# Editing a nanobody against 2-amino-4-hydroxy-6-hydroxymethyldihydropteridine diphosphokinase

The target, from Gammaproteobacteria: MIVYLGVGSNIDADHHINIAKQAIQTYYPSSQFSRTFESEAVGFVGDNFLNLVAEIETSTPLEQLIEDIKHLEDQLGRVRGGEKFSSRTIDIDILLYGDLICEKPIVLPRDEILENAYVLWPLSEMRPLLKVPGSNQTYSQKWQAFNKDSQKIVPLDKNG

The starting nanobody, numbered sequentially like the target: QVQLVESGGGVVQPGRSLRLSCAASGFIVSRYDMGWYRQAPGKQRELVAYIDSYYGETRYADSVKGRFTISRDNSKNTMYLQMNSLKPEDTAVYYCARIDRRLGGKAYWGQGTQVTVSS

Predicted complex (target, then binder):
């Protein structure tokens, strides 16, 4: 099963993104990662977010994968007792689980894939021919039609 | 088109309760992170209650923890804020919001409802 994960952080974000990538690679050796993107805080006080998309391959059923990812977030130092609702040391969301369309145990595909540049850009770049579940359109086609002026986001081009 | 309409505000005495409603249209409430904010005169708008769409977990500001409860009724596409044991410092305009916690998207706000707690 090919699964796509959204990975994000806004606390010491470069560090936490790097340790998240290393941990994902350890648990899912065939994993691949998009470029990392920076987006501005909108409607909140706080640092900018760094986001990327990871592709993993697993035979783990969805319900167990949800628990495995939750455990991984905890291992990576998820902030305890913090009062900042928008602050995340690390956040790892299942975006797509193959072609699955469901409401439970979580809603899939995630709505933010088509609504937010911080998911759509990295996913469409990583897998331009991947089709939206239940549609004939690809994520590249969705990105081409996306109103890019509606959201401020830039790639962090790390040549080196 | 995304719309959020708050109702249920009013003037109440300290120690009493109010229930605020947020009727949503243009999206399904349970599919998005949702929250209640409040803004007192001369102060910044603050998030007081939050429910996430991914795990369904709730969080509260310390100032309201144990007194306020956020909930939703999917059959009515409505979010609620039950406010018990109200205090004068809870006086504010209360706003419901659809929240993108990673801030790459747009926040959607209601017009607000006034809550006044005075003896």
């Amino acid at each position: 099963m090919i699964v796509y994960l959204g990975v994000g952080s806004n606390i010491d974000a470069d560090h936490h993104i790097n340790i998240a990538k290393q941990a994902i690679q350890t648990y899912y050796p065939s994993s691949q990662f998009s470029r990392t993107f920076e987006s501005e805080a909108v409607g909140f006080v706080g640092d900018n977010f760094l986001n990327l998309v990871a592709e993993i391959e697993t035979s783990t059923p969805l319900e167990q994968l949800i628990e495995d990812i939750k455990h991984l977030e905890d291992q990576l130092g998820r902030v305890r007792g913090g009062e900042k609702f928008s602050s995340r040391t690390i956040d790892i969301d299942i975006l797509l689980y193959g072609d699955l369309i469901c409401e439970k145990p979580i809603v899939l595909p995630r709505d933010e894939i088509l609504e937010n540049a911080y998911v759509l850009w990295p996913l469409s770049e990583m897998r331009p021919l991947l089709k939206v579940p239940g549609s004939n359109q690809t994520y590249s086609q969705k990105w081409q039609a996306f109103n890019k002026d509606s959201q401020k986001i830039v790639p962090l081009d790390k040549n080196g | 088109q995304v719309q959020l309409v708050e109702s249920g505000g009013g003037v109440v005495q300290p120690g009493r309760s109010l229930r605020l409603s947020c009727a949503a249209s243009g999206f399904i409430v349970s599919r998005y992170d949702m929250g209640w904010y409040r803004q007192a005169p001369g102060k910044q708008r603050e998030l007081v209650a939050y429910i996430d769409s991914y795990y369904g977990e709730t969080r509260y500001a310390d100032s309201v923890k144990g007194r306020f409860t956020i909930s939703r009724d999917n059959s009515k596409n409505t979010m609620y804020l039950q406010m018990n044991s109200l205090k004068p410092e809870d006086t504010a305009v209360y706003y419901c919001a659809r929240i993108d916690r990673r801030l790459g998207g747009k926040a959607y706000w209601g017009q607000g409802t006034q809550v006044t707690v005075s003896s």

All structures and outcomes here are computed predictions, and none has been checked by experiment.

## Candidate 1: R102->N

Editing R102->N in the nanobody's CDR3 gives a poorer predicted binder. The arginine forms salt bridges with target D91 and D93, hydrogen-bonds to target N51 and the backbones of G6 and D91, and rests against target F49 and Y118. Asparagine lacks that reach and charge, but the complex is too uncertain to show what it does instead.

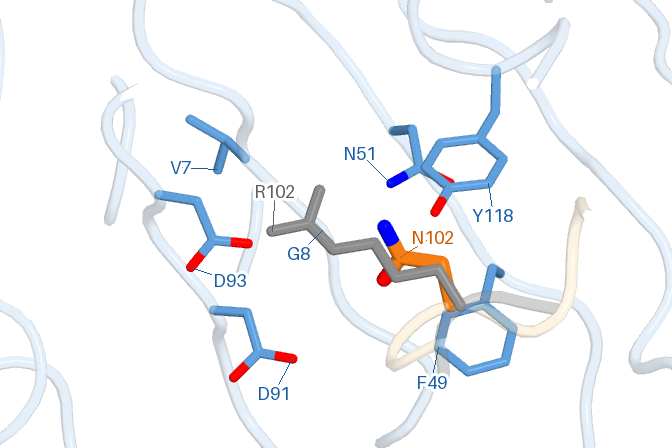
R102->N, with the old side chain in gray, the new in orange, and target V7, G8, F49, N51, D91, D93 and Y118 in blue. Each close-up shows one of several predicted models, with close polar atoms joined by dashes; the text counts only contacts that most of the models share.

## Candidate 2: R102->G

With R102->G, the prediction comes out about level, and the working design keeps its arginine. The nanobody shifts: the glycine backbone hydrogen-bonds to target N51, and the backbone of binder R101 reaches target E112. These new contacts may offset the lost salt bridges.

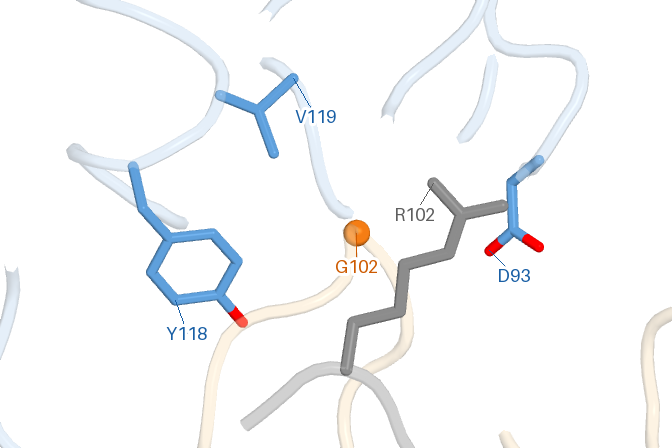
R102->G near target D93, Y118 and V119, with the old binder overlaid on the new pose.

## Candidate 3: Y54->W

The modelled interface deteriorates sharply with Y54->W in CDR2. The tyrosine nestles against target D93, I106 and R110 and hydrogen-bonds to the backbone of target I94. Tryptophan yields no reliable placement, perhaps because it is bulkier and lacks the hydroxyl.

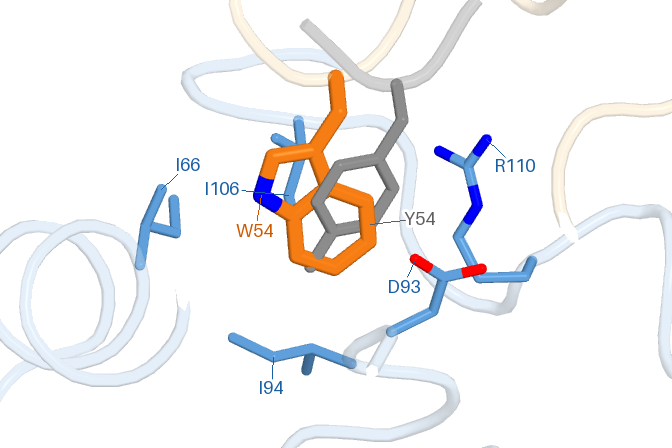
Y54->W among target I66, D93, I94, I106 and R110.

## Candidate 4: G104->P and A107->I

Together, the CDR3 edits G104->P and A107->I leave the prediction essentially unchanged, and neither is kept. The glycine only grazes target E40, whereas proline leans on target F49. Binder position 107 makes no lasting contact with either side chain.

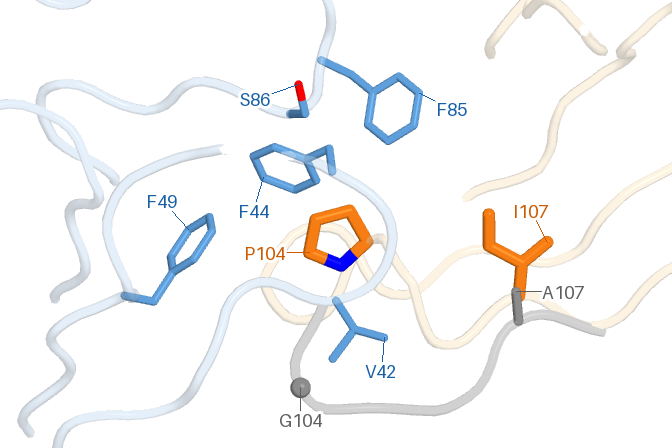
G104->P and A107->I with target V42, F44, F49, F85 and S86, the old binder overlaid on the new pose.

## Candidate 5: R102->V

R102->V roughly ties with the working design and is not adopted. Valine sits against target D93 without pairing with its charge. The nanobody moves again, bringing its framework W109 onto target G43, which may help compensate.

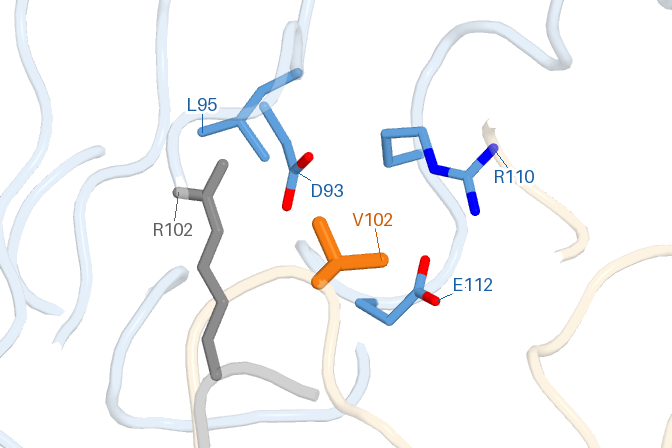
R102->V near target D93, L95, R110 and E112, with the old binder overlaid on the new pose.

## Candidate 6: R102->L

R102->L comes out behind in the prediction. Leucine cannot reproduce arginine's polar contacts, and no dependable arrangement emerges. Perhaps glycine and valine are compact enough to let the nanobody resettle, while the longer leucine and asparagine lose the salt bridges without offering that freedom.

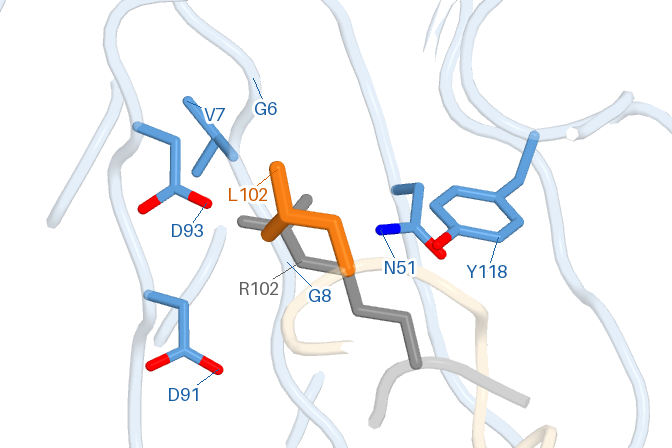
R102->L with target G6, V7, G8, N51, D91, D93 and Y118.

## Candidate 7: L103->G

L103->G in CDR3 makes a far better predicted binder and becomes the working design. The leucine merely brushes target S39 through V42 and F49. Glycine instead forms a backbone-to-backbone hydrogen bond with target V42.

The framework joins in, with binder Y37 hydrogen-bonding to the backbone of target G43 and binder L47 meeting target F44, although binder E57 loses its salt bridge to target K70. Removing a nearly idle side chain seems to let the nanobody approach this target loop more closely.

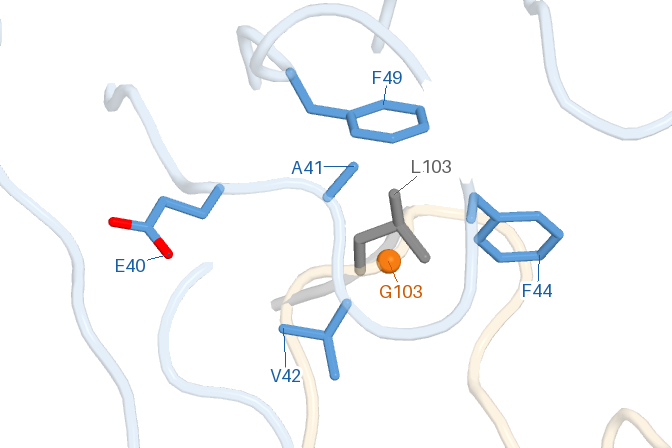
L103->G beside target E40, A41, V42, F44 and F49.

## Candidate 8: R59->P

With R59->P in CDR2, the modelled interface deteriorates. The arginine lies near the like charges of target R78 and R88, but it also hydrogen-bonds to the backbone of target K84 and touches target F85. Proline keeps only the F85 contact, and binder L47 and Y50 both lose target F44. Those losses may outweigh any relief from repulsion.

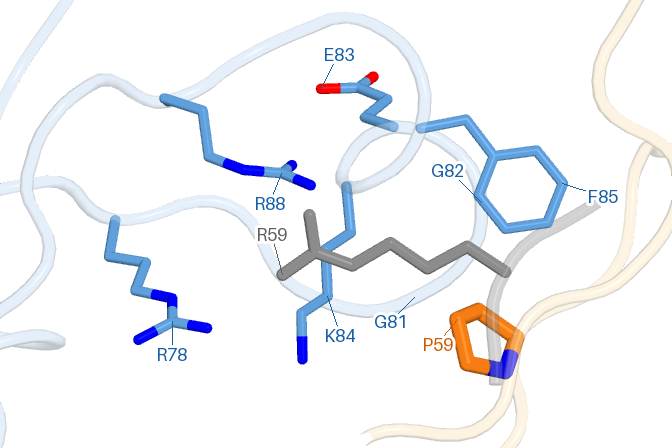
R59->P with target R78, G81 through F85, and R88.

## Candidate 9: Y55->D and R102->H

Pairing Y55->D in CDR2 with R102->H gives a much poorer predicted binder. The edits remove a ring that lies against target K70 and an arginine that pairs with target D93. The new complex cannot be placed with confidence, and the blame cannot be divided between them.

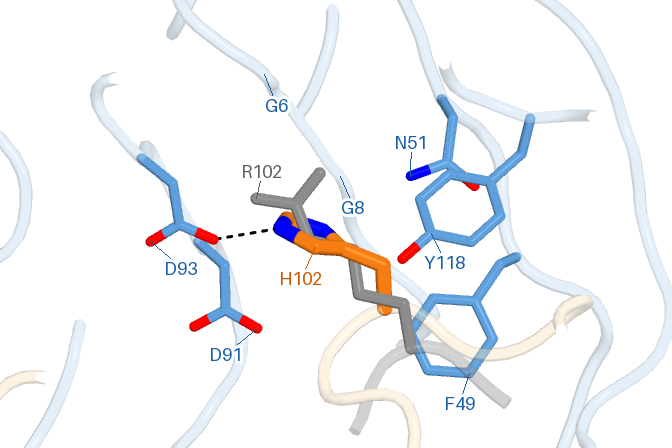
R102->H with target G6, G8, F49, N51, D91, D93 and Y118.

## Candidate 10: D100->S

D100->S in CDR3 makes little difference to the prediction and is set aside. The aspartate hydrogen-bonds to target N116 and Y118, while serine only skims target F44 and N116. Binder E57 regains its salt bridge with target K70, possibly balancing the loss.

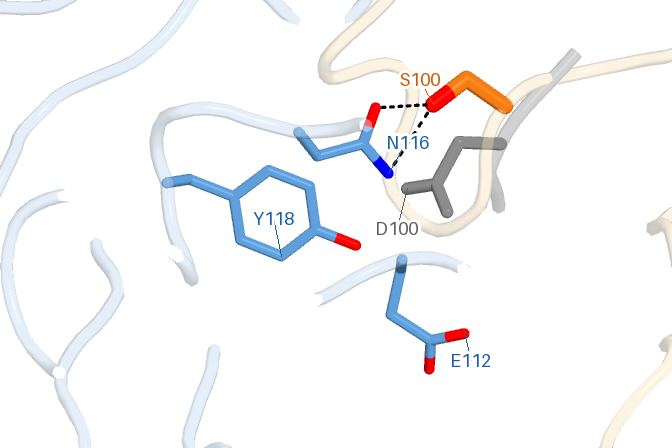
D100->S near target E112, N116 and Y118.

## Candidate 11: Y32->N and R102->V

Y32->N in CDR1, combined with R102->V, falls far behind in the prediction. The tyrosine lies against target D111 and E115 and hydrogen-bonds to the latter, which asparagine hardly reaches. Valine touches target N51 and Y118 but gives up the salt bridge to target D93, and packing against target G43 and F44 is lost too. Valine's earlier tie came before L103->G, so it does not prove Y32->N responsible.

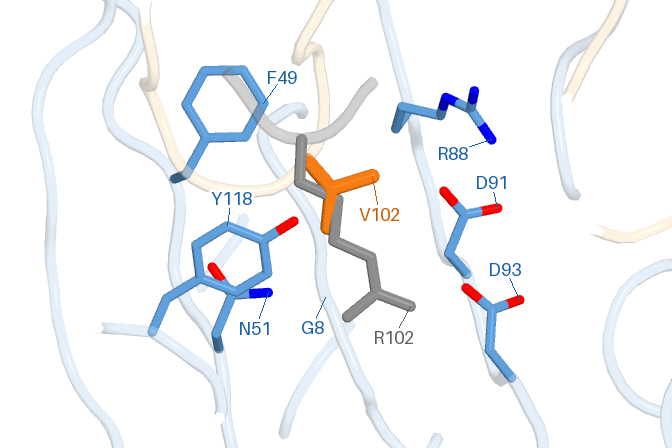
R102->V with target G8, F49, N51, R88, D91, D93 and Y118.

## Candidate 12: G105->A

The CDR3 edit G105->A yields a poorer predicted binder. Glycine has only glancing contacts, and alanine gains a backbone hydrogen bond to target N116. However, binder R98 loses its salt bridge with target E115, and binder Y32 and I99 come away from target D111 and G43, respectively. The added methyl may reshape the loop at its neighbours' expense.

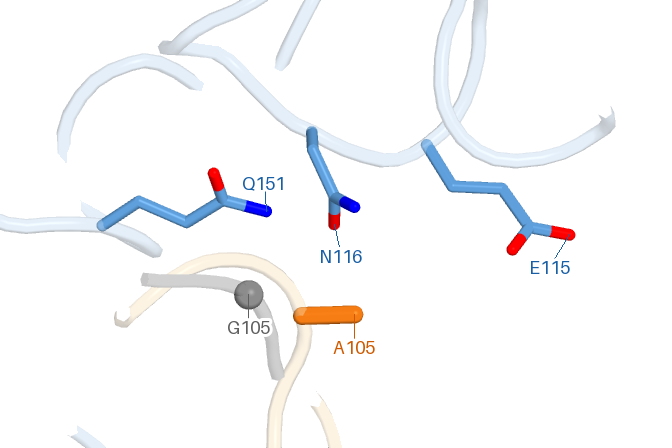
G105->A near target E115, N116 and Q151.

## Candidate 13: E57->D and G104->P

The modelled interface deteriorates greatly under E57->D in CDR2 plus G104->P. The shorter acid trades salt bridges with target R78 and R80 for one with target K70, and proline settles against target S39 and Y118. Meanwhile, binder Y37, L47 and Y50 lose packing against the target's G43 and F44 stretch. That is a plausible cause, though either edit could be behind it.

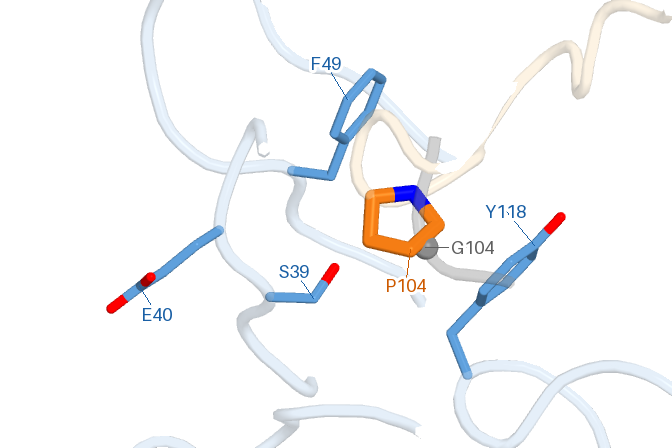
G104->P with target S39, E40, F49 and Y118.

## Candidate 14: R59->P and R102->G

When R59->P and R102->G arrive together, the modelled interface improves, and both join L103->G in the working design. Proline has no persistent target contact, but it removes a positive charge that sat near target R78 and R88. Glycine replaces the R102 network with a backbone hydrogen bond to target D93.

The nanobody shifts, so that binder R31 meets target V107, binder Y32 hydrogen-bonds to target D111, and binder Y37 moves from target G43 to F85. Alone, R59->P fell behind on this same background, and R102->G tied on the starting one. Their value appears to depend on context, perhaps through the new pose.

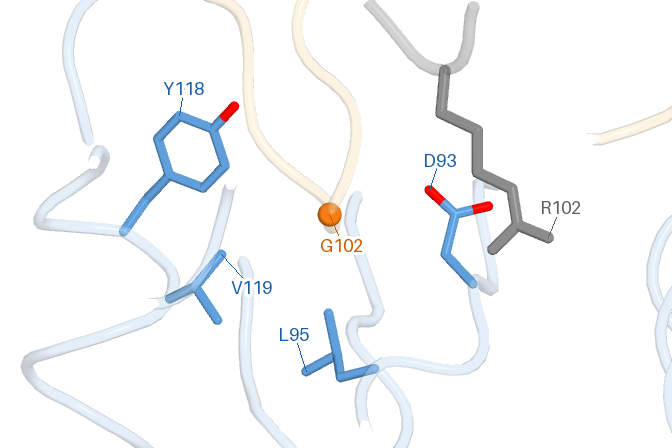
R102->G near target D93, L95, Y118 and V119, with the old binder overlaid on the new pose.

## Candidate 15: D100->S

Applied to the new working design, D100->S comes out behind in the prediction. Serine keeps the hydrogen bond to target N116 and removes a negative charge near target E112 and E115, which looks helpful. But it no longer rests against target E112, and the pose changes, breaking hydrogen bonds from binder Y32 to target D111 and from the binder's R101 backbone to target E112. The aspartate may help hold this particular pose.

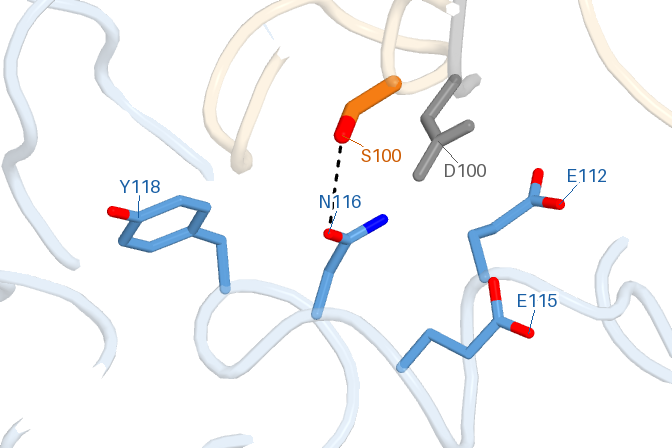
D100->S with target E112, E115, N116 and Y118.

## Candidate 16: G102->T

G102->T is a poorer predicted binder, so glycine stays. Threonine preserves the backbone hydrogen bond to target D93 and adds contact with target L95 and V119, while binder Y32 loses its hydrogen bond to target D111. These mixed changes do not clearly explain the result.

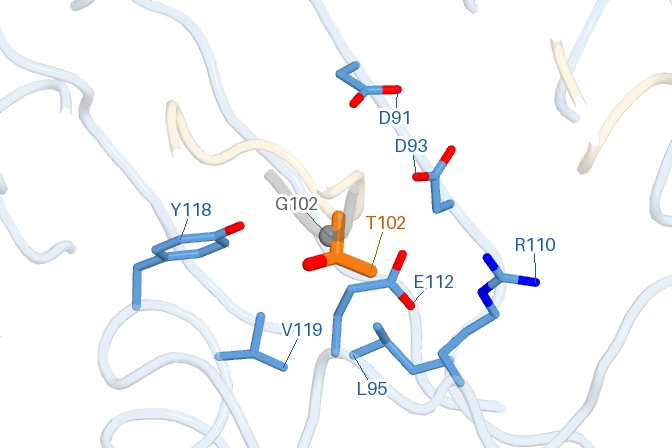
G102->T among target D91, D93, L95, R110, E112, Y118 and V119.

## The resulting design

The best design is candidate 14, which carries R59->P, R102->G and L103->G. It is a far better predicted binder than the start, with a confidently modelled interface.

Its sequence: QVQLVESGGGVVQPGRSLRLSCAASGFIVSRYDMGWYRQAPGKQRELVAYIDSYYGETPYADSVKGRFTISRDNSKNTMYLQMNSLKPEDTAVYYCARIDRGGGGKAYWGQGTQVTVSS

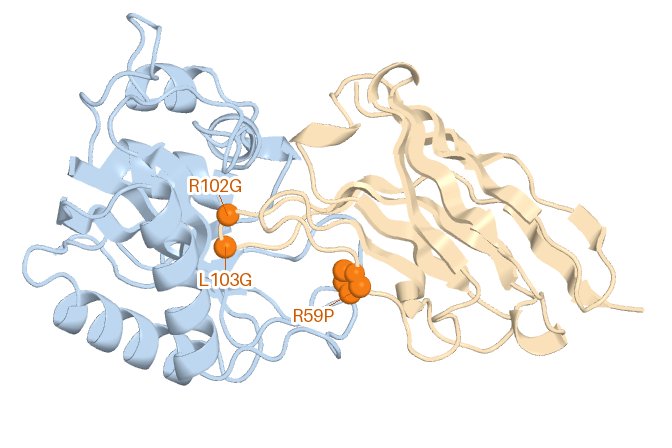
The whole final complex, with the target in pale blue, the binder in pale orange and side chains that differ from the start as orange spheres.

## What this target wants from a binder

The predictions favor a CDR3 that presents its backbone. Glycine at binder position 103 gives the clearest single gain, glycine beats alanine at 105, and in the final pose it beats threonine at 102. Proline at 59 helps only in the candidate that also has G102, and that design prefers aspartate to serine at 100.

Positive side chains meet the target's acids in the favored model: binder R31 pairs with target E103 and D111, binder R98 with target E115, and binder R101 with target D93, though no edit tests these arginines. Tyrosines supply both packing and hydrogen bonds, with binder Y32 at target D111 and E115, binder Y54 around target D93 and I94, and binder Y55 at target I66, K70 and E73. Binder E57 adds a salt bridge to target K70.

The predictions argue against tryptophan at binder position 54 and asparagine or leucine at 102. They also suggest caution in replacing Y32, Y55 or E57, although that evidence comes only from paired edits. Above all, they favor preserving the wider interface, since an edit can gain a contact at its own position and still fall behind as its neighbours lose theirs.